Our target is a DUF2849 domain-containing protein from an unclassified Candidatus Tokpelaia. Here is its sequence, which may be just one domain of the full protein: MPLKILTANRLIDGRPVWYCADGGWSEEFSDAAVADTPHACTLFELAARQAIASNKVVDATLINVESHNGSFVALRLRERIRANGPTTHRCAENQNIYGEYRVSL

The site we are looking at combines a stretch of strands and loops with a neighboring helical region rich in arginine. Facing it is a minibinder of 73 residues, which starts out like this: DYLQILREFIKAFNKILDRADENYISPEEFEKDFDETFSVFISSFSDDFAERLEKIMDFFRHEFERYKKEIDQ

Co-folded model of the target and the binder:
């Protein structure tokens, strides 16, 4: 079963963001919720459409990730570059949730 | 309609990165594609919103330079 994370660009500033279990979007890849079932992927796709329709994000898409040493790593180079870029250069204030999240039925 | 212009710019930038990810392109070709896209969207903006858009464009310029560096390796 492929593991997926939902990513997009935030509309107001263009920054990459990742969909979280609390229904929000984080600038930290490590905060992303992971979809590990087809139903969870369907719920993420619905969340993507709602965020696009409400002008929160652009180009919301599911990406493939792997579990690696207790964390997740994106499979495509483009997505690894995104995950290590702006969030590495920004002072992120008090993102306290670094745990692995799973959404399943 | 600044939200629509922002949407189109972000989509165009992501398309450039998707092409680079799917096929190797030279750093010069990559830079040309970015400059052409950038020029089009700059000419679409009004002066009243230039400061906000400049910040977004600076962010994307930084992303482009970082991605160009990774491709060159």
């Amino acid at each position: 079963m492929p593991l997926k994370i939902l990513t997009a660009n935030r509309l107001i500033d263009g920054r990459p963001v990742w969909y979280c279990a609390d229904g929000g979007w984080s600038e930290e890849f490590s905060d992303a919720a992971v979809a590990d079932t087809p139903h969870a992927c369907t719920l993420f796709e619905l969340a993507a459409r709602q965020a696009i329709a409400s002008n929160k994000v652009v180009d919301a898409t599911l990406i493939n990730v792997e579990s690696h040493n207790g964390s997740f790593v994106a499979l495509r180079l483009r997505e690894r570059i995104r995950a290590n870029g702006p969030t590495t250069h920004r002072c992120a204030e008090n993102q306290n949730i670094y745990g692995e999240y799973r959404v399943s039925l | 309609d600044y939200l629509q212009i922002l949407r189109e710019f972000i989509k165009a930038f992501n398309k450039i990165l998707d092409r680079a990810d799917e096929n190797y392109i030279s750093p010069e070709e990559f830079e040309k594609d970015f400059d052409e896209t950038f020029s089009v969207f700059i000419s679409s903006f009004s002066d009243d919103f230039a400061e906000r858009l400049e910040k977004i464009m600076d962010f994307f310029r930084h992303e482009f330079e970082r991605y160009k560096k990774e491709i060159d390796q």

Keep in mind that the structures are modeled and every effect on binding is a prediction, not a measurement.

The binder meets the site with helices 1 and 3. Along helix 1, Leu3, Arg7, Ile10 and Lys11 cover the patch formed by the target's Leu11 and Val58. Asn14 hydrogen-bonds to the target's Asn9, Asp59 and Arg78, while Asp18 and Asp21 face the target's Arg76 and Arg78. Helix 3 runs from the target's Asp13 across to its Ile81 and Pro86.

In each round, a script makes one or more substitutions in the best binder so far, which we will call the template. Residues belong to the binder unless I assign them to the target.

## Round 1: Positions 7, 21, 60 and 63

We begin with Arg7Leu, Asp21Asn, Phe60Leu and Glu63Lys, which together are predicted to impair binding. In the template, Arg7 hydrogen-bonds to the target's Asn55, Asp21 forms a salt bridge with its Arg76, and Phe60 and Glu63 rest against its Gly14 and Pro86, respectively. The variant cannot be placed reliably on the target. Lost polar pairings may contribute, but we cannot single out one substitution, and we keep the starting design.

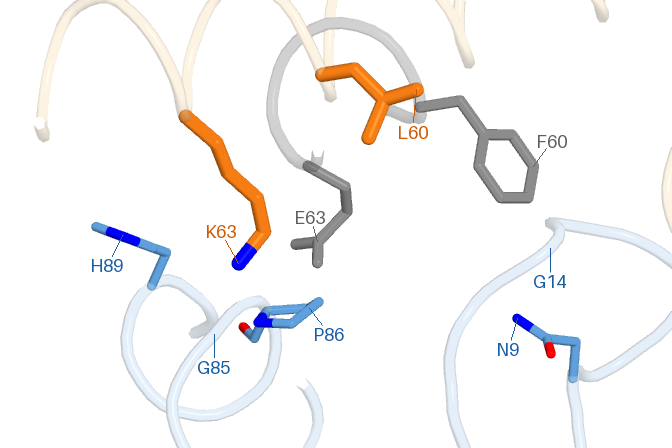
Glu63Lys and Phe60Leu are overlaid on the earlier pose, with old side chains in gray, new ones in orange, and the target's Asn9, Gly14, Gly85, Pro86 and His89 in blue. Throughout, dashed lines are the polar contacts of just the one model drawn; the text follows the consensus of the predictions, so the two can differ.

## Round 2: Position 10

Ile10Phe, in helix 1, scores far below the template. The isoleucine nestles among the target's Asn9, Leu11 and Val58, whereas the phenylalanine variant finds no dependable binding position. Both side chains are hydrophobic, so the likely problem is shape: a broad, rigid ring may not fit where a smaller branched chain does. Ile10 stays.

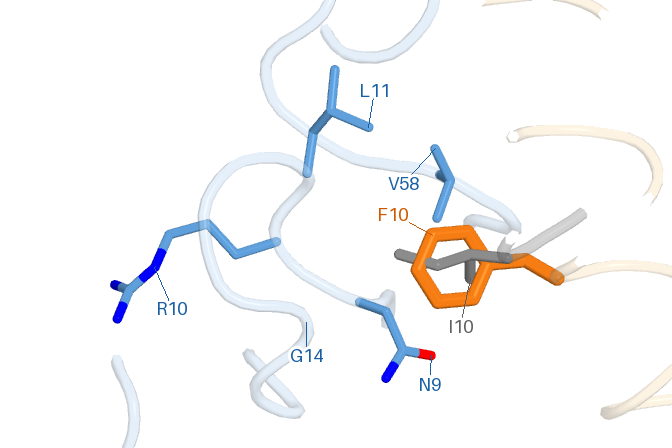
Ile10Phe is shown with the target's Asn9, Arg10, Leu11, Gly14 and Val58.

## Round 3: Position 59

Over on helix 3, Phe59Ala leaves predicted binding about the same. The ring lies across the target's Gly14, Arg15, Pro16 and Pro86, and alanine maintains none of those contacts. Meanwhile, Lys11 gains a salt bridge to the target's Asp59. Either that compensates, or the ring contributes less than its footprint suggests. The template is unchanged.

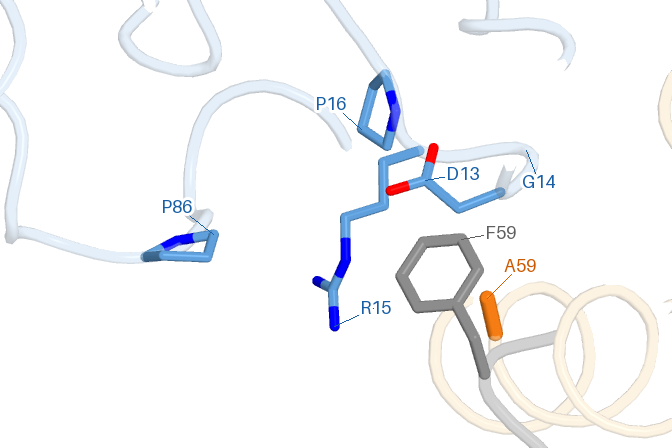
Phe59Ala appears beside the target's Asp13, Gly14, Arg15, Pro16 and Pro86.

## Round 4: Position 67

Next comes Tyr67Glu, which is predicted to diminish binding sharply. This helix 3 tyrosine leans on the target's Ile81, and with glutamate the binder's placement becomes uncertain. An aromatic ring can cover a nonpolar side chain, while a carboxylate prefers water, and that plausibly explains the loss. We retain tyrosine.

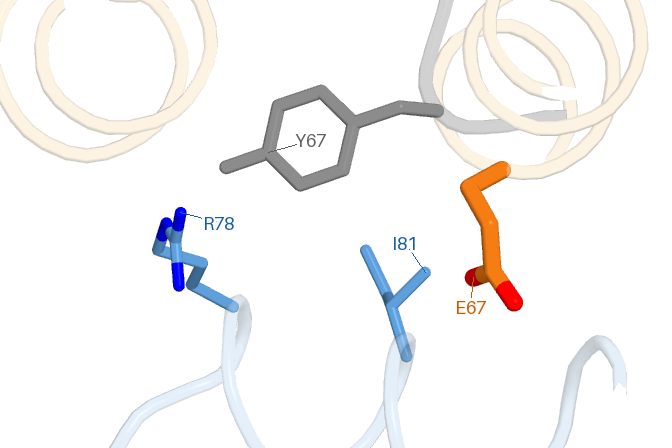
Tyr67Glu is overlaid on the earlier pose, near the target's Arg78 and Ile81.

## Round 5: Position 54

Glu54Arg reverses a charge on helix 3 and is predicted to boost binding greatly. Yet neither side chain makes lasting contact with the target. The differences lie elsewhere: Leu6 now meets the target's Leu11, and Arg52 hydrogen-bonds to the backbone of its Ile12, while Phe59 leaves its Gly14 and Arg66 leaves its Gly85. Perhaps the new charge changes how the helices settle, though the contacts give no direct explanation. This variant becomes the template.

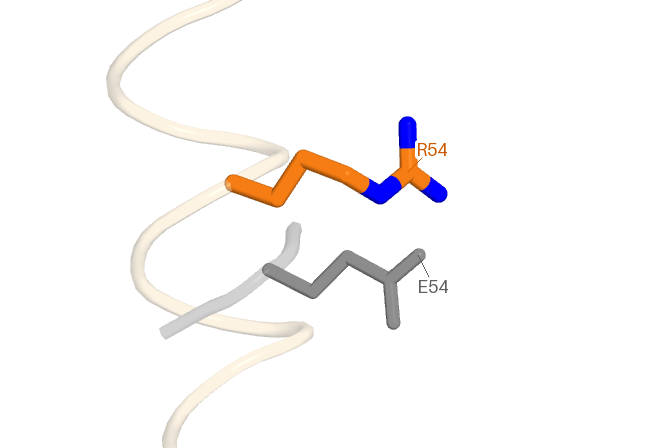
Glu54Arg is shown with no target residue close enough to draw.

## Round 6: Position 22

With Glu22Thr, the design scores about level with the template. The helix 1 glutamate only grazes the target's Arg76, and threonine has no regular partner on the target. Leu3 picks up a contact with the target's Leu11, one the starting design also has. Position 22 seems too peripheral for this change to matter, and we keep Glu22.

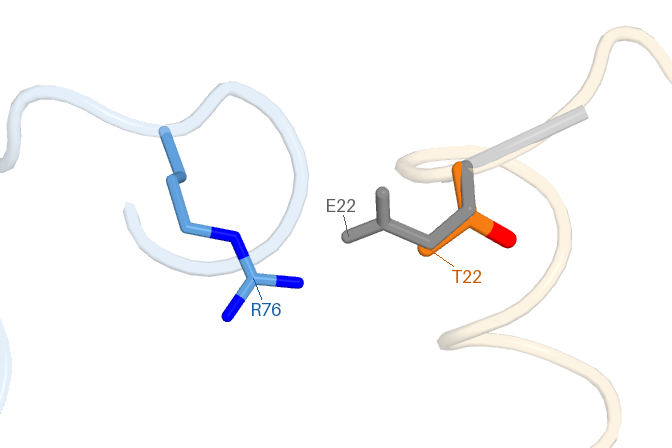
Glu22Thr is drawn with the target's Arg76.

## Round 7: Position 70

Glu70Asp, near the end of helix 3, is predicted to impair binding. Glutamate lies against the target's Ile81, but aspartate merely brushes that residue and the target's Leu77. The charge is identical and the side chain is one methylene shorter, so reach is probably what matters here. Glu70 remains.

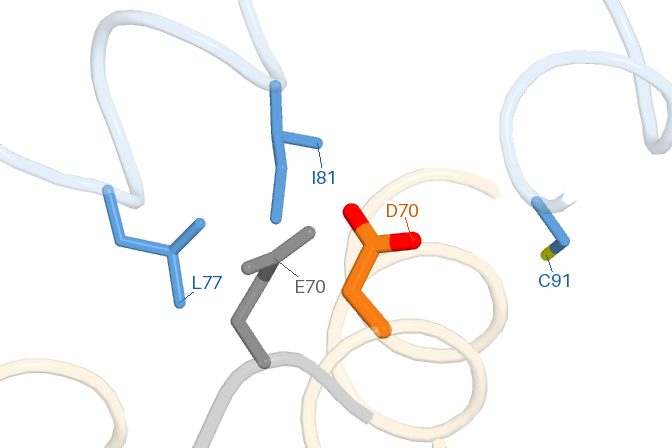
Glu70Asp appears with the target's Leu77, Ile81 and Cys91.

## Round 8: Positions 18, 57, 58 and 62

Now we combine Asp18Asn, Met57Ala, Asp58Asn and His62Asp, and the result scores above the template. On helix 1, position 18 trades salt bridges with the target's Arg76 and Arg78 for a hydrogen bond to that same Arg78.

The other positions are on helix 3 and previously have no consistent contact with the target. Ala57 still has none, Asn58 rests on the target's Val103 and hydrogen-bonds to its backbone, and Asp62 skims the target's Pro86, which Arg66 now also contacts. This comparison cannot apportion the credit. All four substitutions go forward.

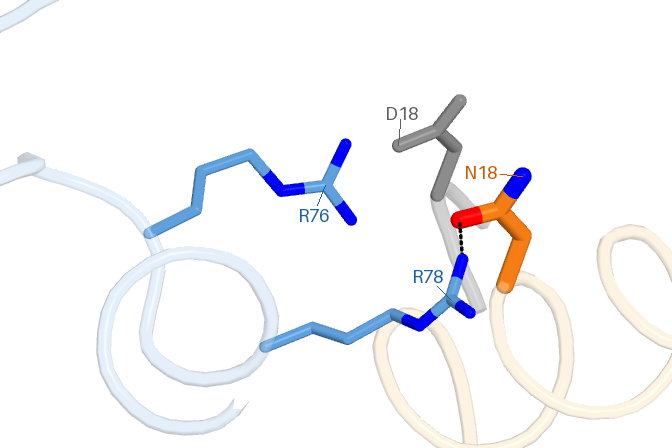
Asp18Asn is shown beside the target's Arg76 and Arg78.

## Round 9: Position 58

Asn58Asp undoes one of those substitutions and makes little difference to predicted binding. Aspartate gives up both the hydrogen bond and the packing at the target's Val103. That appealing new contact therefore seems unnecessary for the previous gain. The template keeps Asn58.

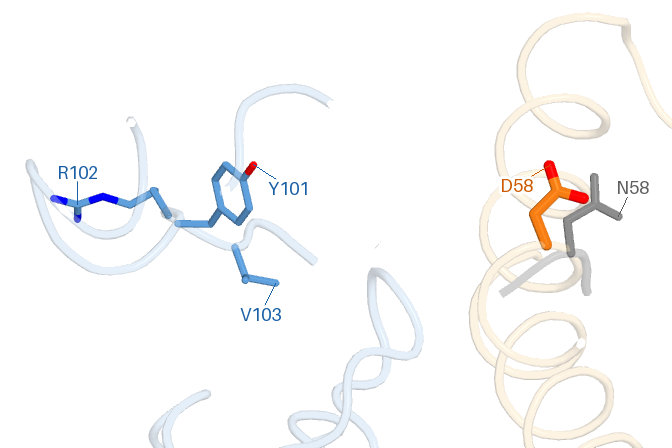
Asn58Asp is drawn near the target's Tyr101, Arg102 and Val103.

## Round 10: Position 3

At the start of helix 1, Leu3Asn scores on a par with the template. Asparagine sits against the target's Leu11 and Asn55 just as leucine does, although Tyr67 loses touch with the target's Ile81. This edge of the hydrophobic patch apparently accepts a polar side chain of similar size. We continue with Leu3.

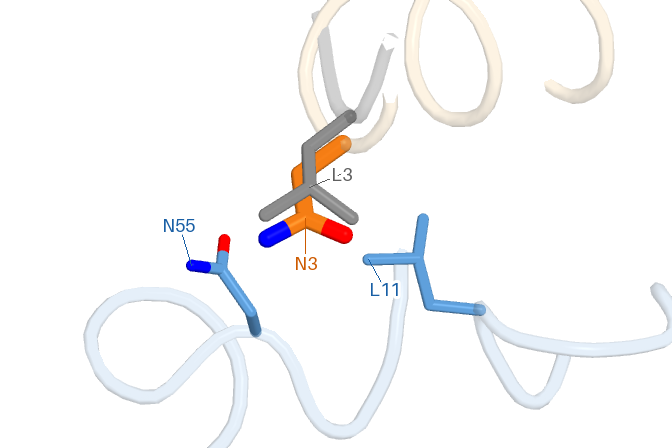
Leu3Asn appears alongside the target's Leu11 and Asn55.

## Round 11: Position 63

Glu63Lys, this time alone, is predicted to diminish binding severely. In the current template, this helix 3 glutamate forms a salt bridge with the target's Arg78. Lysine makes only glancing contact with the target's Ile81, Arg82 and Asn84, and the binder shifts. Asn18 and Asp21 gain some packing, but Lys11 loses the salt bridge it has by now with the target's Asp59, and Arg66 lets go of the target's Ile81. Putting a positive charge among arginines probably replaces attraction with repulsion. We keep glutamate.

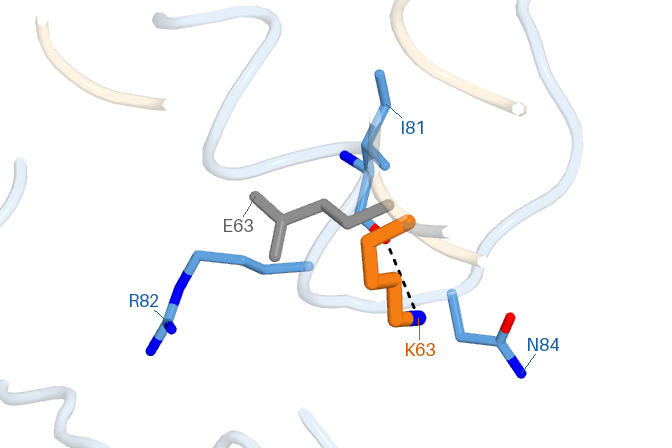
Glu63Lys is shown with the old binder overlaid on the new pose, beside the target's Ile81, Arg82 and Asn84.

## Round 12: Position 38

Turning to helix 2, Phe38Met is predicted to improve binding. Phenylalanine touches the target's Leu105, whereas methionine has no persistent target contact. Elsewhere, Asp21 moves its packing from the target's Arg78 to its Arg76 and gains a hydrogen bond to the backbone of the target's Leu77. Tyr67 also comes away from the target's Arg78. A flexible methionine may let helix 1 seat differently, which would make the benefit indirect. Met38 joins the template.

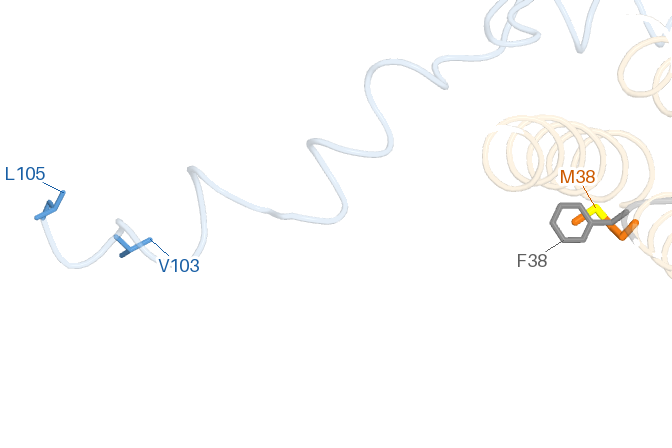
Phe38Met is drawn with the target's Val103 and Leu105.

## Round 13: Position 14

Asn14Tyr scores far below the template. From the middle of helix 1, asparagine hydrogen-bonds to the target's Asn9, Asp59 and Arg78, a job that suits an amide able to both donate and accept. Tyrosine simply presses against the target's Asp59 and Arg78. Asp21 also loses its hydrogen bonds to the target's backbone at Leu77 and Arg78. The ring seems too bulky for this polar junction, so Asn14 stays.

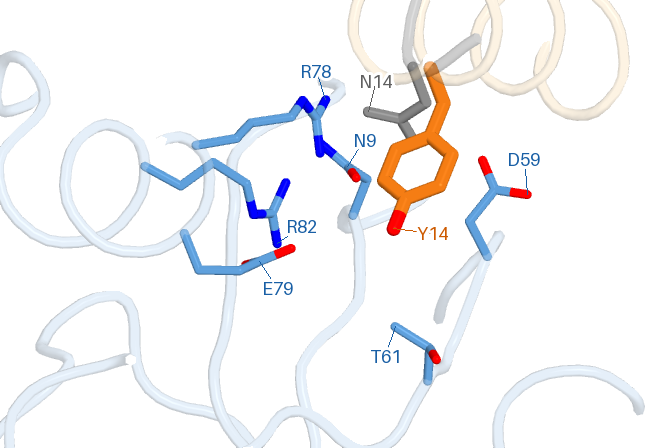
Asn14Tyr is shown among the target's Asn9, Asp59, Thr61, Arg78, Glu79 and Arg82.

## Round 14: Position 63

Glu63Met is predicted to impair binding strongly. The salt bridge to the target's Arg78 gives way to packing against its Arg82. Ile56 gains contact with the target's Gly14, but Leu17 leaves the target's Arg78, and Asp21 loses its bond to the target's Leu77 backbone. Since methionine is neutral, repulsion cannot be the whole story at this position, and losing the salt bridge looks costly in itself. The template stands.

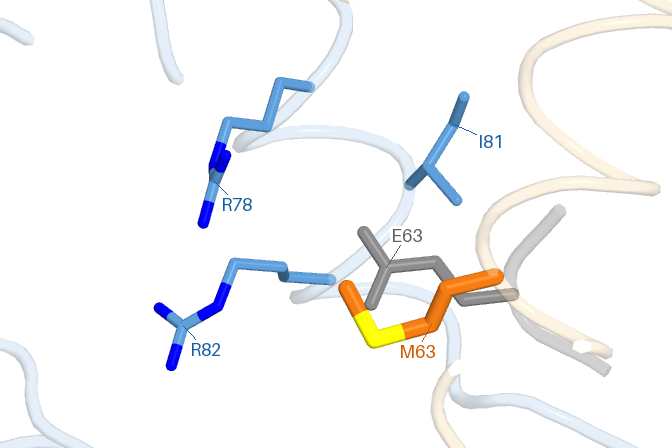
Glu63Met appears with the target's Arg78, Ile81 and Arg82.

## Round 15: Position 62

Restoring the original residue with Asp62His leaves predicted binding essentially unchanged. By now, Asp62 has a salt bridge with the target's Arg90, while histidine holds no regular contact. The pair may be exposed enough to water that it adds little. Of the round 8 substitutions, Asp18Asn and Met57Ala now look the likelier contributors, although neither has been tested alone. We keep Asp62.

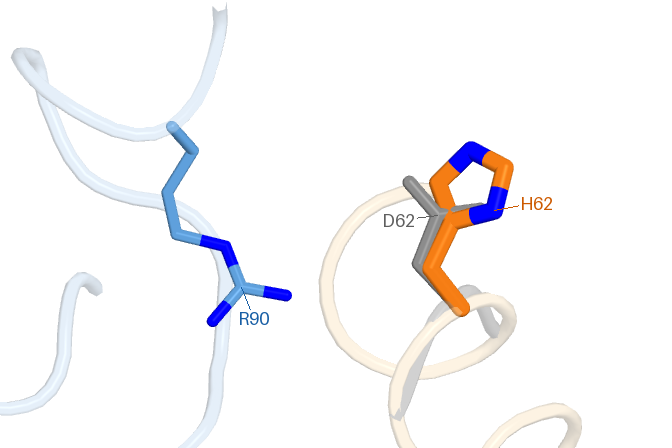
Asp62His is drawn beside the target's Arg90.

## Round 16: Positions 11, 14, 17 and 62

Together, Lys11Gln, Asn14Pro, Leu17Gln and Asp62Val score far below the template, and no trustworthy arrangement of the complex emerges. The original residues engage a broad area: Lys11 meets the target's Val58 and Asp59, Asn14 holds the polar junction, Leu17 lies along the target's Arg78, and Asp62 pairs with its Arg90. Proline is a natural suspect, because it removes the side-chain amide and tends to break helices, but its effect is not isolated. None of these goes forward.

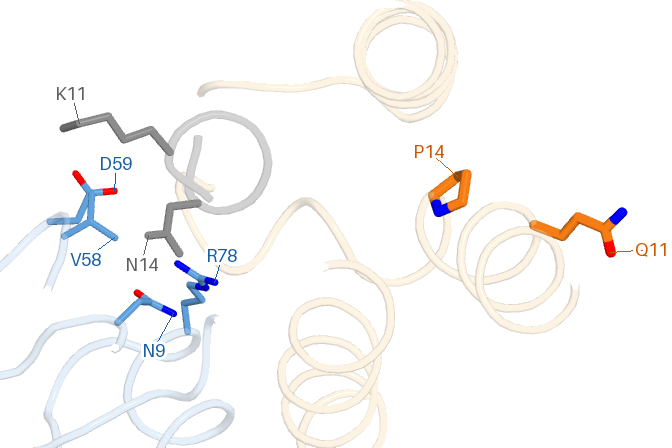
Lys11Gln and Asn14Pro are overlaid on the earlier pose, with the target's Asn9, Val58, Asp59 and Arg78.

## Round 17: Position 63

Glu63Asn is predicted to diminish binding. Asparagine rests against the target's Ile81 in place of the salt bridge to its Arg78, and Asp21 loses its hydrogen bonds to the target's backbone. The penalty is milder than with lysine or methionine, perhaps because a small polar group is easier to accommodate. Still, every replacement tried here lacks the negative charge and scores below glutamate, which we keep.

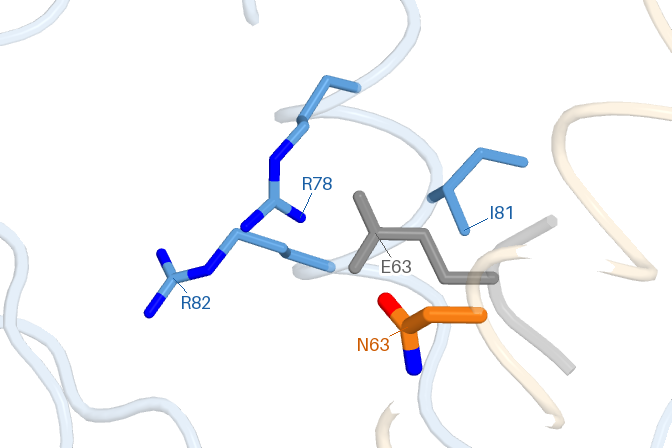
Glu63Asn is shown near the target's Arg78, Ile81 and Arg82.

## Round 18: Position 14

Asn14Glu is predicted to impair binding greatly. Glutamate keeps a hydrogen bond to the target's Asn9 and even forms a salt bridge with its Arg78, but it brings negative charge close to the target's Asp59. Lys11 then loses the target's Val58 and Asp59, and Leu6 loses its Leu11. Like tyrosine, glutamate apparently cannot match a compact amide that serves acidic and basic neighbors at once. Asn14 remains.

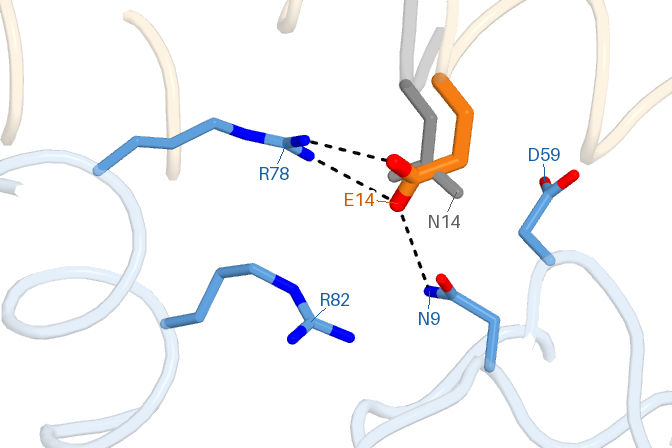
Asn14Glu appears with the target's Asn9, Asp59, Arg78 and Arg82.

## What this target wants

The best design overall is the template from round 12, carrying Asp18Asn, Phe38Met, Glu54Arg, Met57Ala, Asp58Asn and His62Asp. It scores far above the starting design, and its interface is predicted with confidence. Here is its sequence: DYLQILREFIKAFNKILNRADENYISPEEFEKDFDETMSVFISSFSDDFAERLRKIANFFRDEFERYKKEIDQ

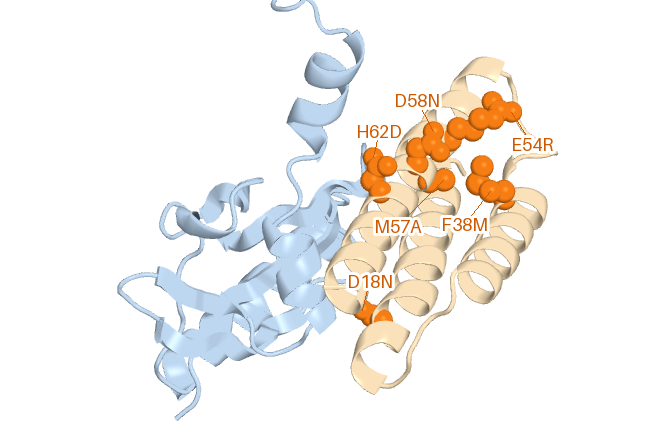
The whole final complex is shown with the target in pale blue, the binder in pale orange, and side chains that differ from the start as orange spheres.

Above all, the predictions favor well-matched partners around the target's Arg78: a compact amide at binder position 14, which also links to the target's Asn9 and Asp59, and a glutamate at position 63. Leu17, Asn18 and Asp21 complete that part of the modeled interface. The predictions also favor a branched aliphatic side chain at position 10, against the target's Leu11 and Val58, and both tyrosine at 67 and the longer acid at 70, near its Ile81.

Positions 3, 22, 58, 59 and 62 tolerate the single substitutions tried, even where visible contacts disappear. Conversely, arginine at 54 and methionine at 38 are favored without steadily touching the target, so supporting positions deserve attention too.

What the predictions advise against is a bulky ring at 10 or 14, an acid at 14 or 67, a shorter side chain at 70, and giving up the negative charge at 63.